The target is a YCII-related domain-containing protein from Sordariomycetes.

Target sequence: MASAPKTREFLVIVPDKPGVKDKRLEVRPTHFKNMTPHVDSGDWKMGGALLNTVPADDNPANFDFMGSTLVCRGESKEQILEQLKKDVYVTSGVWDIEKVRGQTRCIECIAN

Starting nanobody, numbered sequentially along the chain: EVQLVESGGGLVQAGGSLRLSCVASGITIDSPFMAWYRQPPGNERDWVATIELEYGTYADSVKGRFTVSRDNAKNTLYLQMNSLEPEDTATYYCWDAKYDIWGQGTLVTVSS

Backbone model:
């Protein structure tokens, strides 16, 4: 049997669709629940909102959301996209899944 | 048994105020997210407000008029509703994200 496929860390950027702030705020608690299995497994290392401006405080009502960023361990961009598609942010129309950007990152290789 | 029970609804004239309460039993209110929703007569359920830790976030239609808060000593979530309008007429529901449970609702009727 072949060895298991290698996994890599991907820096993922998922833009929001236009005009979705109310929906994003509404479903934000469900999104945190959707993330939990991935965070607990260690496959999703980091995640958070991307903002167009520096907010005045930590109140999400003051955030100017651009989308989300994540650091995900996976075998491929396609595998990670399958995971993202299950999130309430996709199913409720917050994330623009067609515009996802993903790049392989190397923690030890700043020049590479 | 885990339950949420809303109270404080009733008939109020436009421009008036009400405070809704949501008392939890069988759990301690320590969920990172709790929310208020409302269902106007003959319409779908709409998001009203979410509390995340100390911060409230609000639908645009209620921003500046409604305030969500909680009192951990009384195991109670509140919705303070000021400057009520006839469009605020609805059954109001409390939701706990951690347990994914809803209350039975309390009716608010705002007369012109």
């Amino acid at each position: 049997m072949a060895s298991a496929p290698k996994t890599r860390e991907f820096l993922v950027i998922v833009p929001d669709k236009p005009g979705v702030k109310d929906k994003r705020l509404e479903v934000r608690p469900t999104h945190f629940k959707n993330m939990t299995p991935h965070v607990d497994s260690g496959d999703w290392k980091m995640g958070g909102a991307l903002l167009n401006t520096v907010p005045a405080d930590d109140n999400p009502a003051n955030f100017d959301f651009m989308g989300s960023t994540l650091v995900c361990r996976g075998e491929s961009k396609e595998q990670i996209l399958e995971q993202l598609k299950k999130d309430v942010y996709v199913t409720s129309g917050v994330w623009d899944i067609e515009k996802v950007r993903g790049q392989t990152r190397c923690i030890e290789c700043i020049a590479n | 048994e885990v339950q949420l029970v809303e109270s404080g609804g009733g008939l109020v004239q436009a421009g008036g105020s009400l405070r809704l309460s949501c008392v939890a039993s069988g759990i301690t209110i320590d969920s990172p997210f709790m929310a208020w929703y409302r269902q106007p007569p003959g319409n779908e359920r709409d998001w009203v407000a979410t509390i995340e830790l100390e911060y409230g976030t609000y639908a645009d239609s209620v921003k500046g008029r409604f305030t969500v808060s909680r009192d951990n000593a009384k195991n109670t979530l509140y919705l303070q509703m000021n400057s009520l309008e006839p469009e605020d007429t609805a059954t109001y529901y409390c939701w706990d994200a951690k347990y994914d449970i809803w209350g039975q609702g309390t009716l608010v009727t705002v007369s012109s």

All structures and outcomes here are computed predictions rather than measurements, and real binding may differ.

## Valine at position 55

Is the binder's Y55→V variant better, worse or a tie? Worse, by prediction. In the starting design, Y55 in CDR2 rests against the target's D58, N59 and P60. With valine, the binder has no reliable placement, perhaps because the short side chain cannot cover that loop as a ring does.

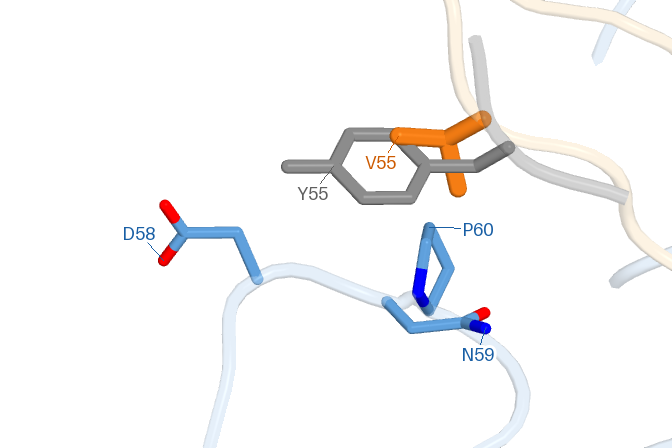
Y55→V beside target D58, N59 and P60, with the old side chain gray, the new one orange and target residues blue. Each close-up shows one of several predicted models, with close polar atoms joined by dashes; some don't hold up in repeat predictions, and the text doesn't count them.

## Changing two aromatic residues

Is F33→I + Y55→H good or bad for binding? Bad, the prediction says. Binder F33 in CDR1 normally lies against target P29 and F32, so this design changes two contacting rings at once. Its position on the target is uncertain, and neither replacement can be blamed alone.

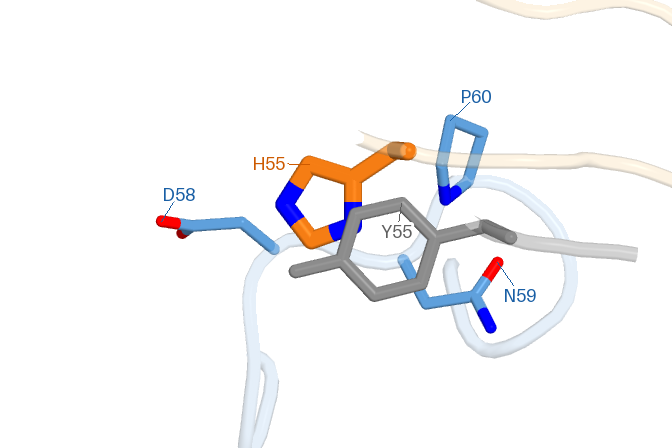
Y55→H near target D58, N59 and P60.

## Tyrosines for charges

What happens to binding in the E52→Y + K98→Y variant? It likely goes down. Binder E52 in CDR2 forms a salt bridge with target R28, while K98 in CDR3 has no consistent partner. Losing that bridge is a plausible cause, though the replacements come together and yield no dependable complex.

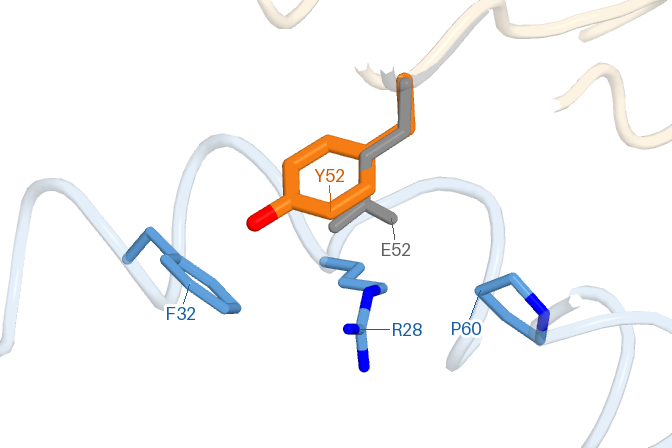
E52→Y, overlaid on the earlier pose, with target R28, F32 and P60.

## Arginine at position 53

Does L53→R help, hurt or make no difference? It is predicted to help. The CDR2 leucine makes no lasting contact, whereas arginine just reaches target D58. The touch is light, but a positive charge probably suits this acidic loop. This design becomes the current lead.

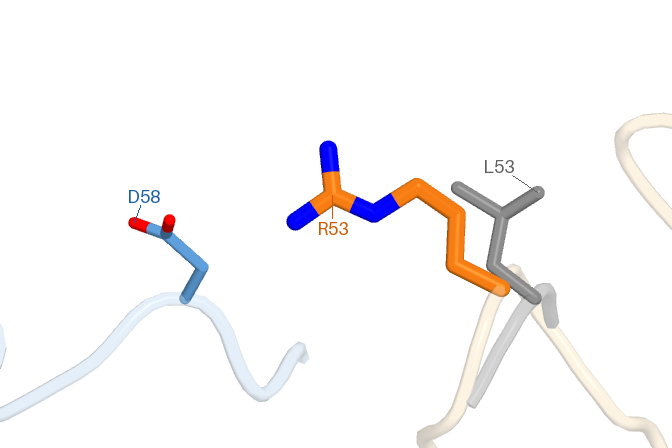
L53→R beside target D58.

## Leucine at position 50

Keep or toss T50→L? Toss it, as predicted binding worsens sharply. Binder T50 in CDR2 only grazes target P29, yet with leucine no convincing arrangement emerges. A larger, purely hydrophobic side chain may fit poorly where a small polar one sits.

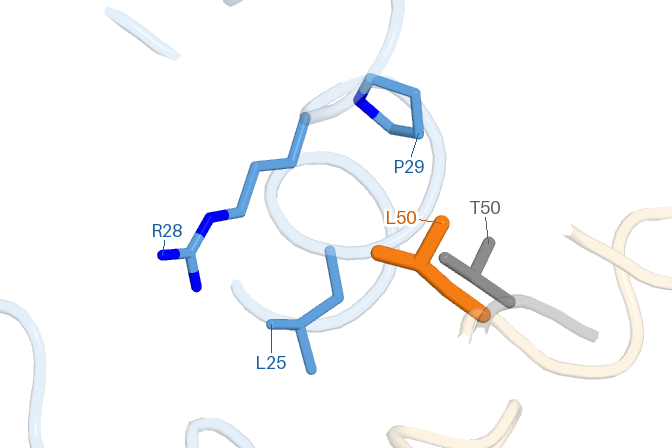
T50→L with target L25, R28 and P29.

## Hydroxyls at positions 33 and 100

What happens to binding when the binder carries F33→Y + D100→S? It probably deteriorates a great deal. In the current lead, F33 nestles against target R28, P29 and F32, and D100 in CDR3 forms a salt bridge with target K33. The variant cannot be placed with confidence. The hydroxyl added to the ring, the missing charge or both could be responsible.

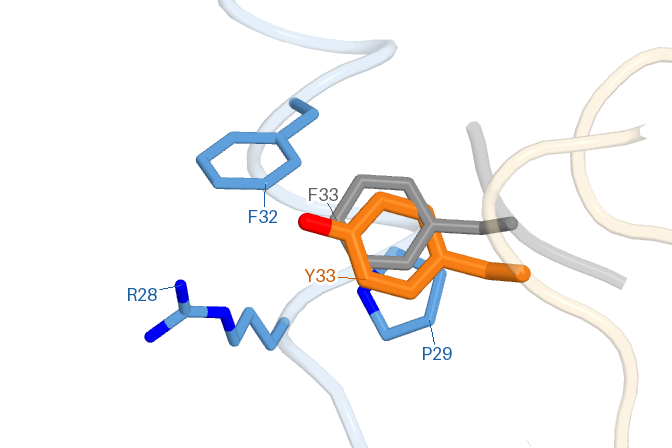
F33→Y with target R28, P29 and F32.

## Threonine at position 100

Is D100→T better, worse or a tie? Far worse, in the prediction. Aspartate both leans on target K33 and pairs with its charge, while threonine leaves the binder without a settled position. This lone replacement suggests that a hydroxyl cannot stand in for the carboxylate.

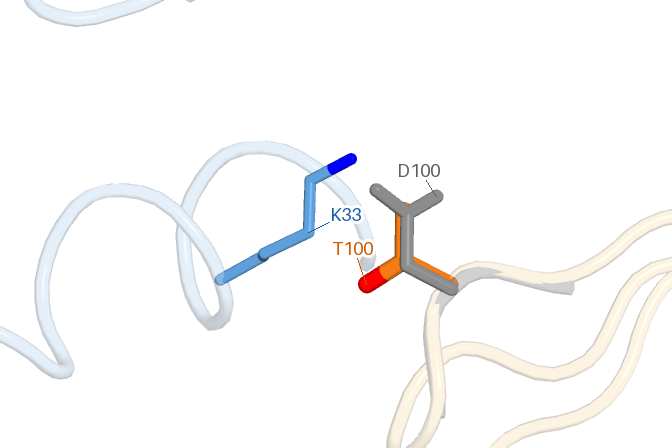
D100→T, overlaid on the earlier pose, with target K33.

## Tryptophan at 33, valine at 50

Is F33→W + T50→V good or bad for binding? Very bad, as modelled. Tryptophan enlarges the ring that meets target R28, P29 and F32, and valine removes a hydroxyl near target P29. Crowding or lost polarity might matter, but no trustworthy pose emerges and the effects cannot be separated.

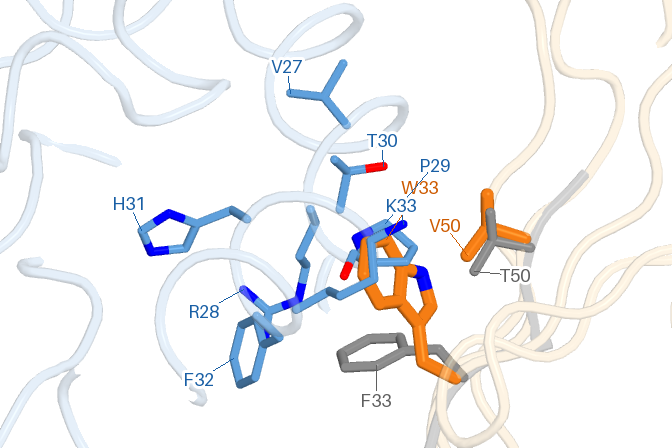
F33→W + T50→V, overlaid on the earlier pose, with target V27 through K33.

## Two replacements in CDR1

What happens to binding in the D30→S + P32→L variant? It likely stays about level. Neither original residue holds a steady contact. Serine adds none, and leucine merely brushes target F32, so both positions seem peripheral here. Neither replacement is carried forward.

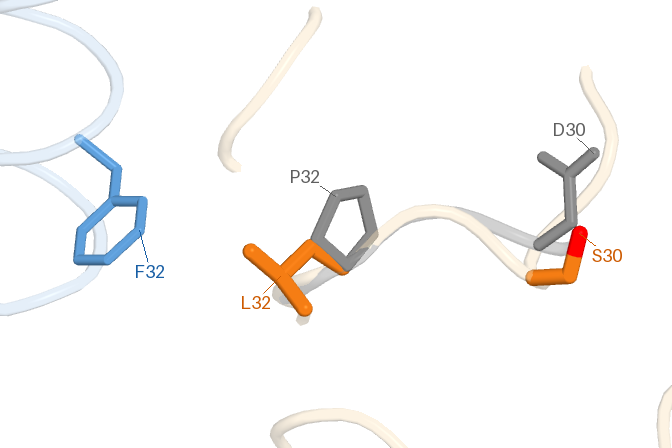
D30→S + P32→L with target F32.

## Proline at position 97

Does A97→P help, hurt or make no difference? It is expected to help. In CDR3, alanine only skims target P29 and K33, whereas proline sits snugly against P29. Elsewhere, binder P32, T50 and W95 gain contacts with target F32, P29 and T30, respectively, although binder K63 loses a salt bridge to target D22.

Proline's ring adds nonpolar surface and restricts the backbone, which may seat the loop better on the helix. The current lead now carries L53→R + A97→P.

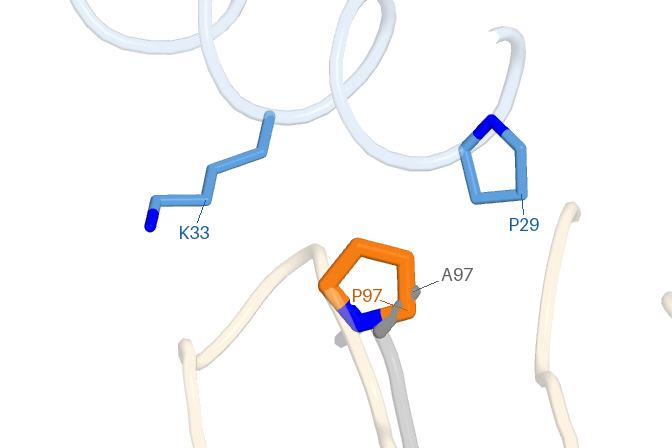
A97→P with target P29 and K33.

## Moving a tryptophan along CDR3

Keep or toss W95→T + P97→W? Toss it, since computed binding falls steeply. Binder W95 spans target P29, T30 and K33, and threonine holds none of them. The new W97 meets target K33 instead of P29. Binder P32 and T50 also lose their packing, though the bridge from K63 to target D22 returns. Apparently the relocated ring cannot make up for the lost fit around target P29.

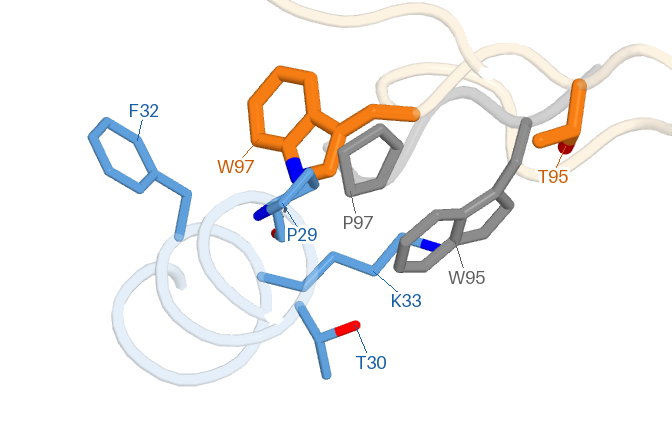
W95→T + P97→W with target P29, T30, F32 and K33.

## Tyrosines at 33 and 97

What happens to binding when the binder carries F33→Y + P97→Y? It probably becomes much weaker. Both original residues press on target P29, and the variant finds no clear position. Both designs containing F33→Y fare badly, which casts suspicion on that replacement without isolating it.

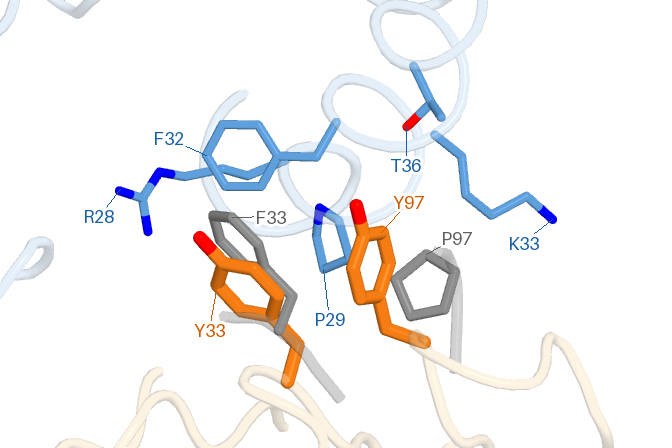
F33→Y + P97→Y with target R28, P29, F32, K33 and T36.

## Charges at 50 and 99

Is T50→D + Y99→R better, worse or a tie? Better, by prediction. Position 50 trades its packing against target P29 for light contact with L25, R28 and P29, while position 99 in CDR3 has no steady contact before or after. Binder A35 and framework Y37 now close onto target P29. Meanwhile, binder P32, F33 and Y55 lose their packing with target F32, R28 and P60, respectively.

Aspartate is similar in shape to leucine, but its charge may suit nearby target R28. Still, neither replacement is tested alone, and both join the current lead.

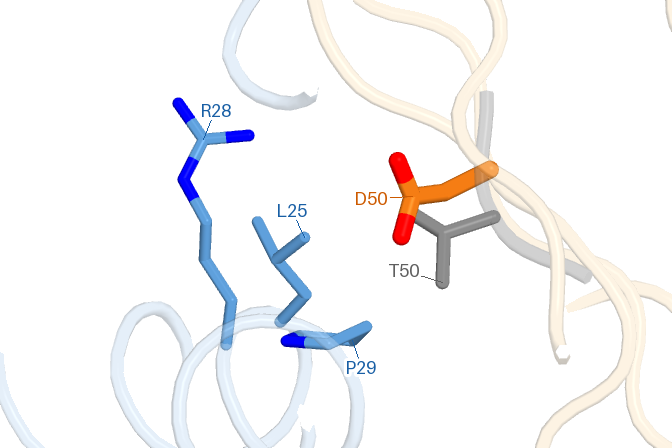
T50→D with target L25, R28 and P29.

## Asparagine at position 100

Is D100→N good or bad for binding? Very bad, the prediction says. Asparagine still lies against target K33, but the salt bridge is gone, as is one that binder R53 makes with target D58 in the current lead. Because asparagine nearly matches aspartate in shape, the result points to charge as the feature that matters.

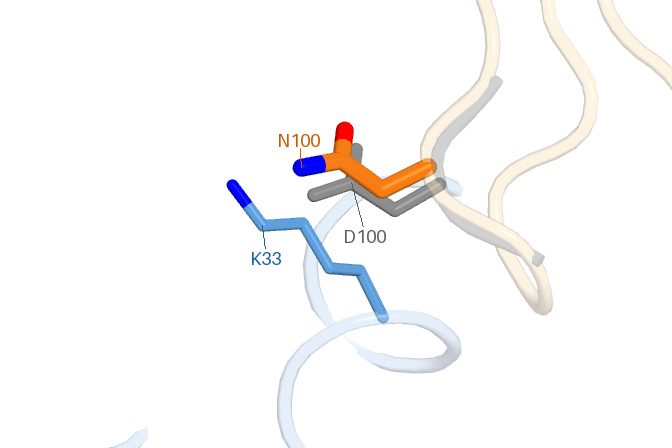
D100→N beside target K33.

## Glycine at position 100

What happens to binding in the D100→G variant? It likely drops a long way. Glycine has no side chain to touch or pair with target K33, and the modelled complex becomes unreliable. Extra flexibility may contribute, but lost charge is common to every replacement tried here.

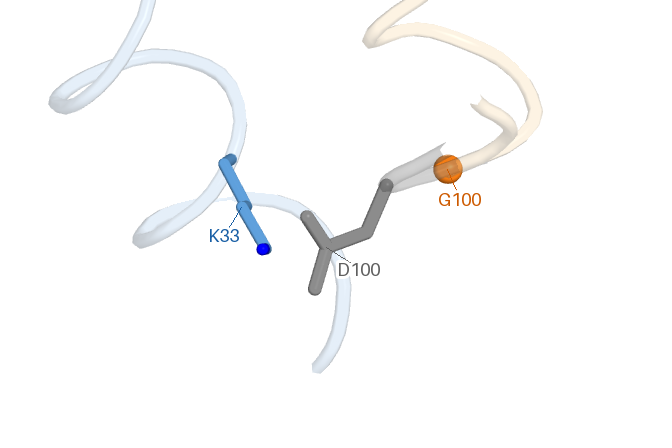
D100→G beside target K33.

## Arginine at position 98

Does K98→R help, hurt or make no difference? It is predicted to be roughly neutral. Lysine and arginine are both positive, and each only brushes target T36, so little changes. The current lead keeps K98.

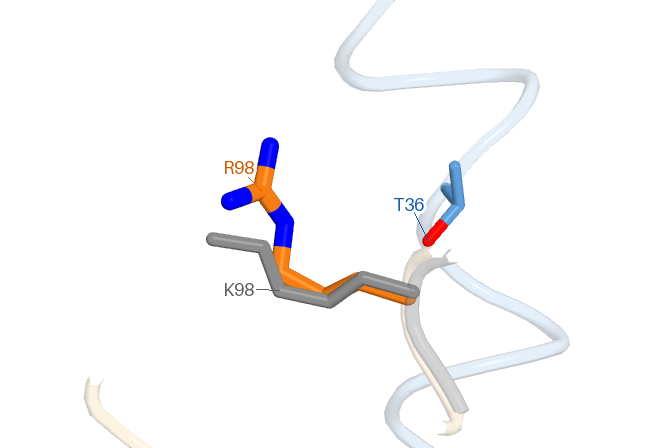
K98→R beside target T36.

## What this target wants

The best design carries T50→D + L53→R + A97→P + Y99→R. It is predicted to bind far better than the start, with a confidently modelled interface.

Final sequence: EVQLVESGGGLVQAGGSLRLSCVASGITIDSPFMAWYRQPPGNERDWVADIEREYGTYADSVKGRFTVSRDNAKNTLYLQMNSLEPEDTATYYCWDPKRDIWGQGTLVTVSS

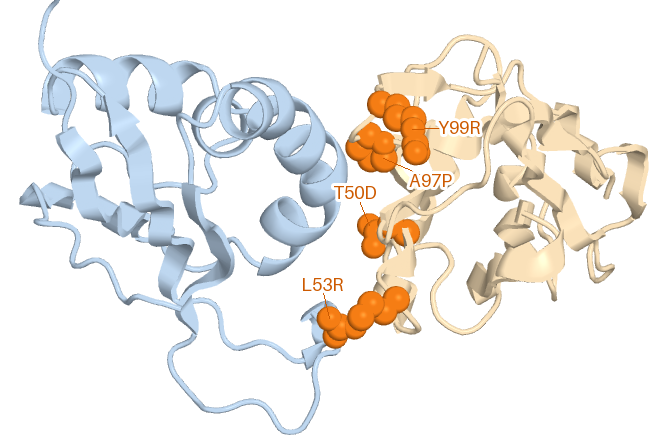
The whole final complex, with the target pale blue, the binder pale orange and side chains that differ from the start as orange spheres.

The predictions favor close, largely aromatic packing around the target helix bearing P29. Binder F33, A35, Y37, W95 and P97 all meet that proline, with F33 also reaching target F32, and W95 reaching target T30 and K33. Binder W47 and T57 cover target L25, though neither is varied. Against the target's D58 and N59, tyrosine is preferred to valine at binder position 55.

Around that core, they favor complementary charges. The clearest case is binder D100 opposite target K33, followed by R53 opposite target D58 and, less directly tested, E52 opposite target R28. Aspartate at binder position 50 is favored at least alongside R99.

The predictions argue against neutralizing position 100 or putting leucine at 50. Paired replacements also warn against changing F33 or W95, or placing a large aromatic residue at 97. Replacements at the binder's fringe, such as D30→S + P32→L and K98→R, are expected to change little.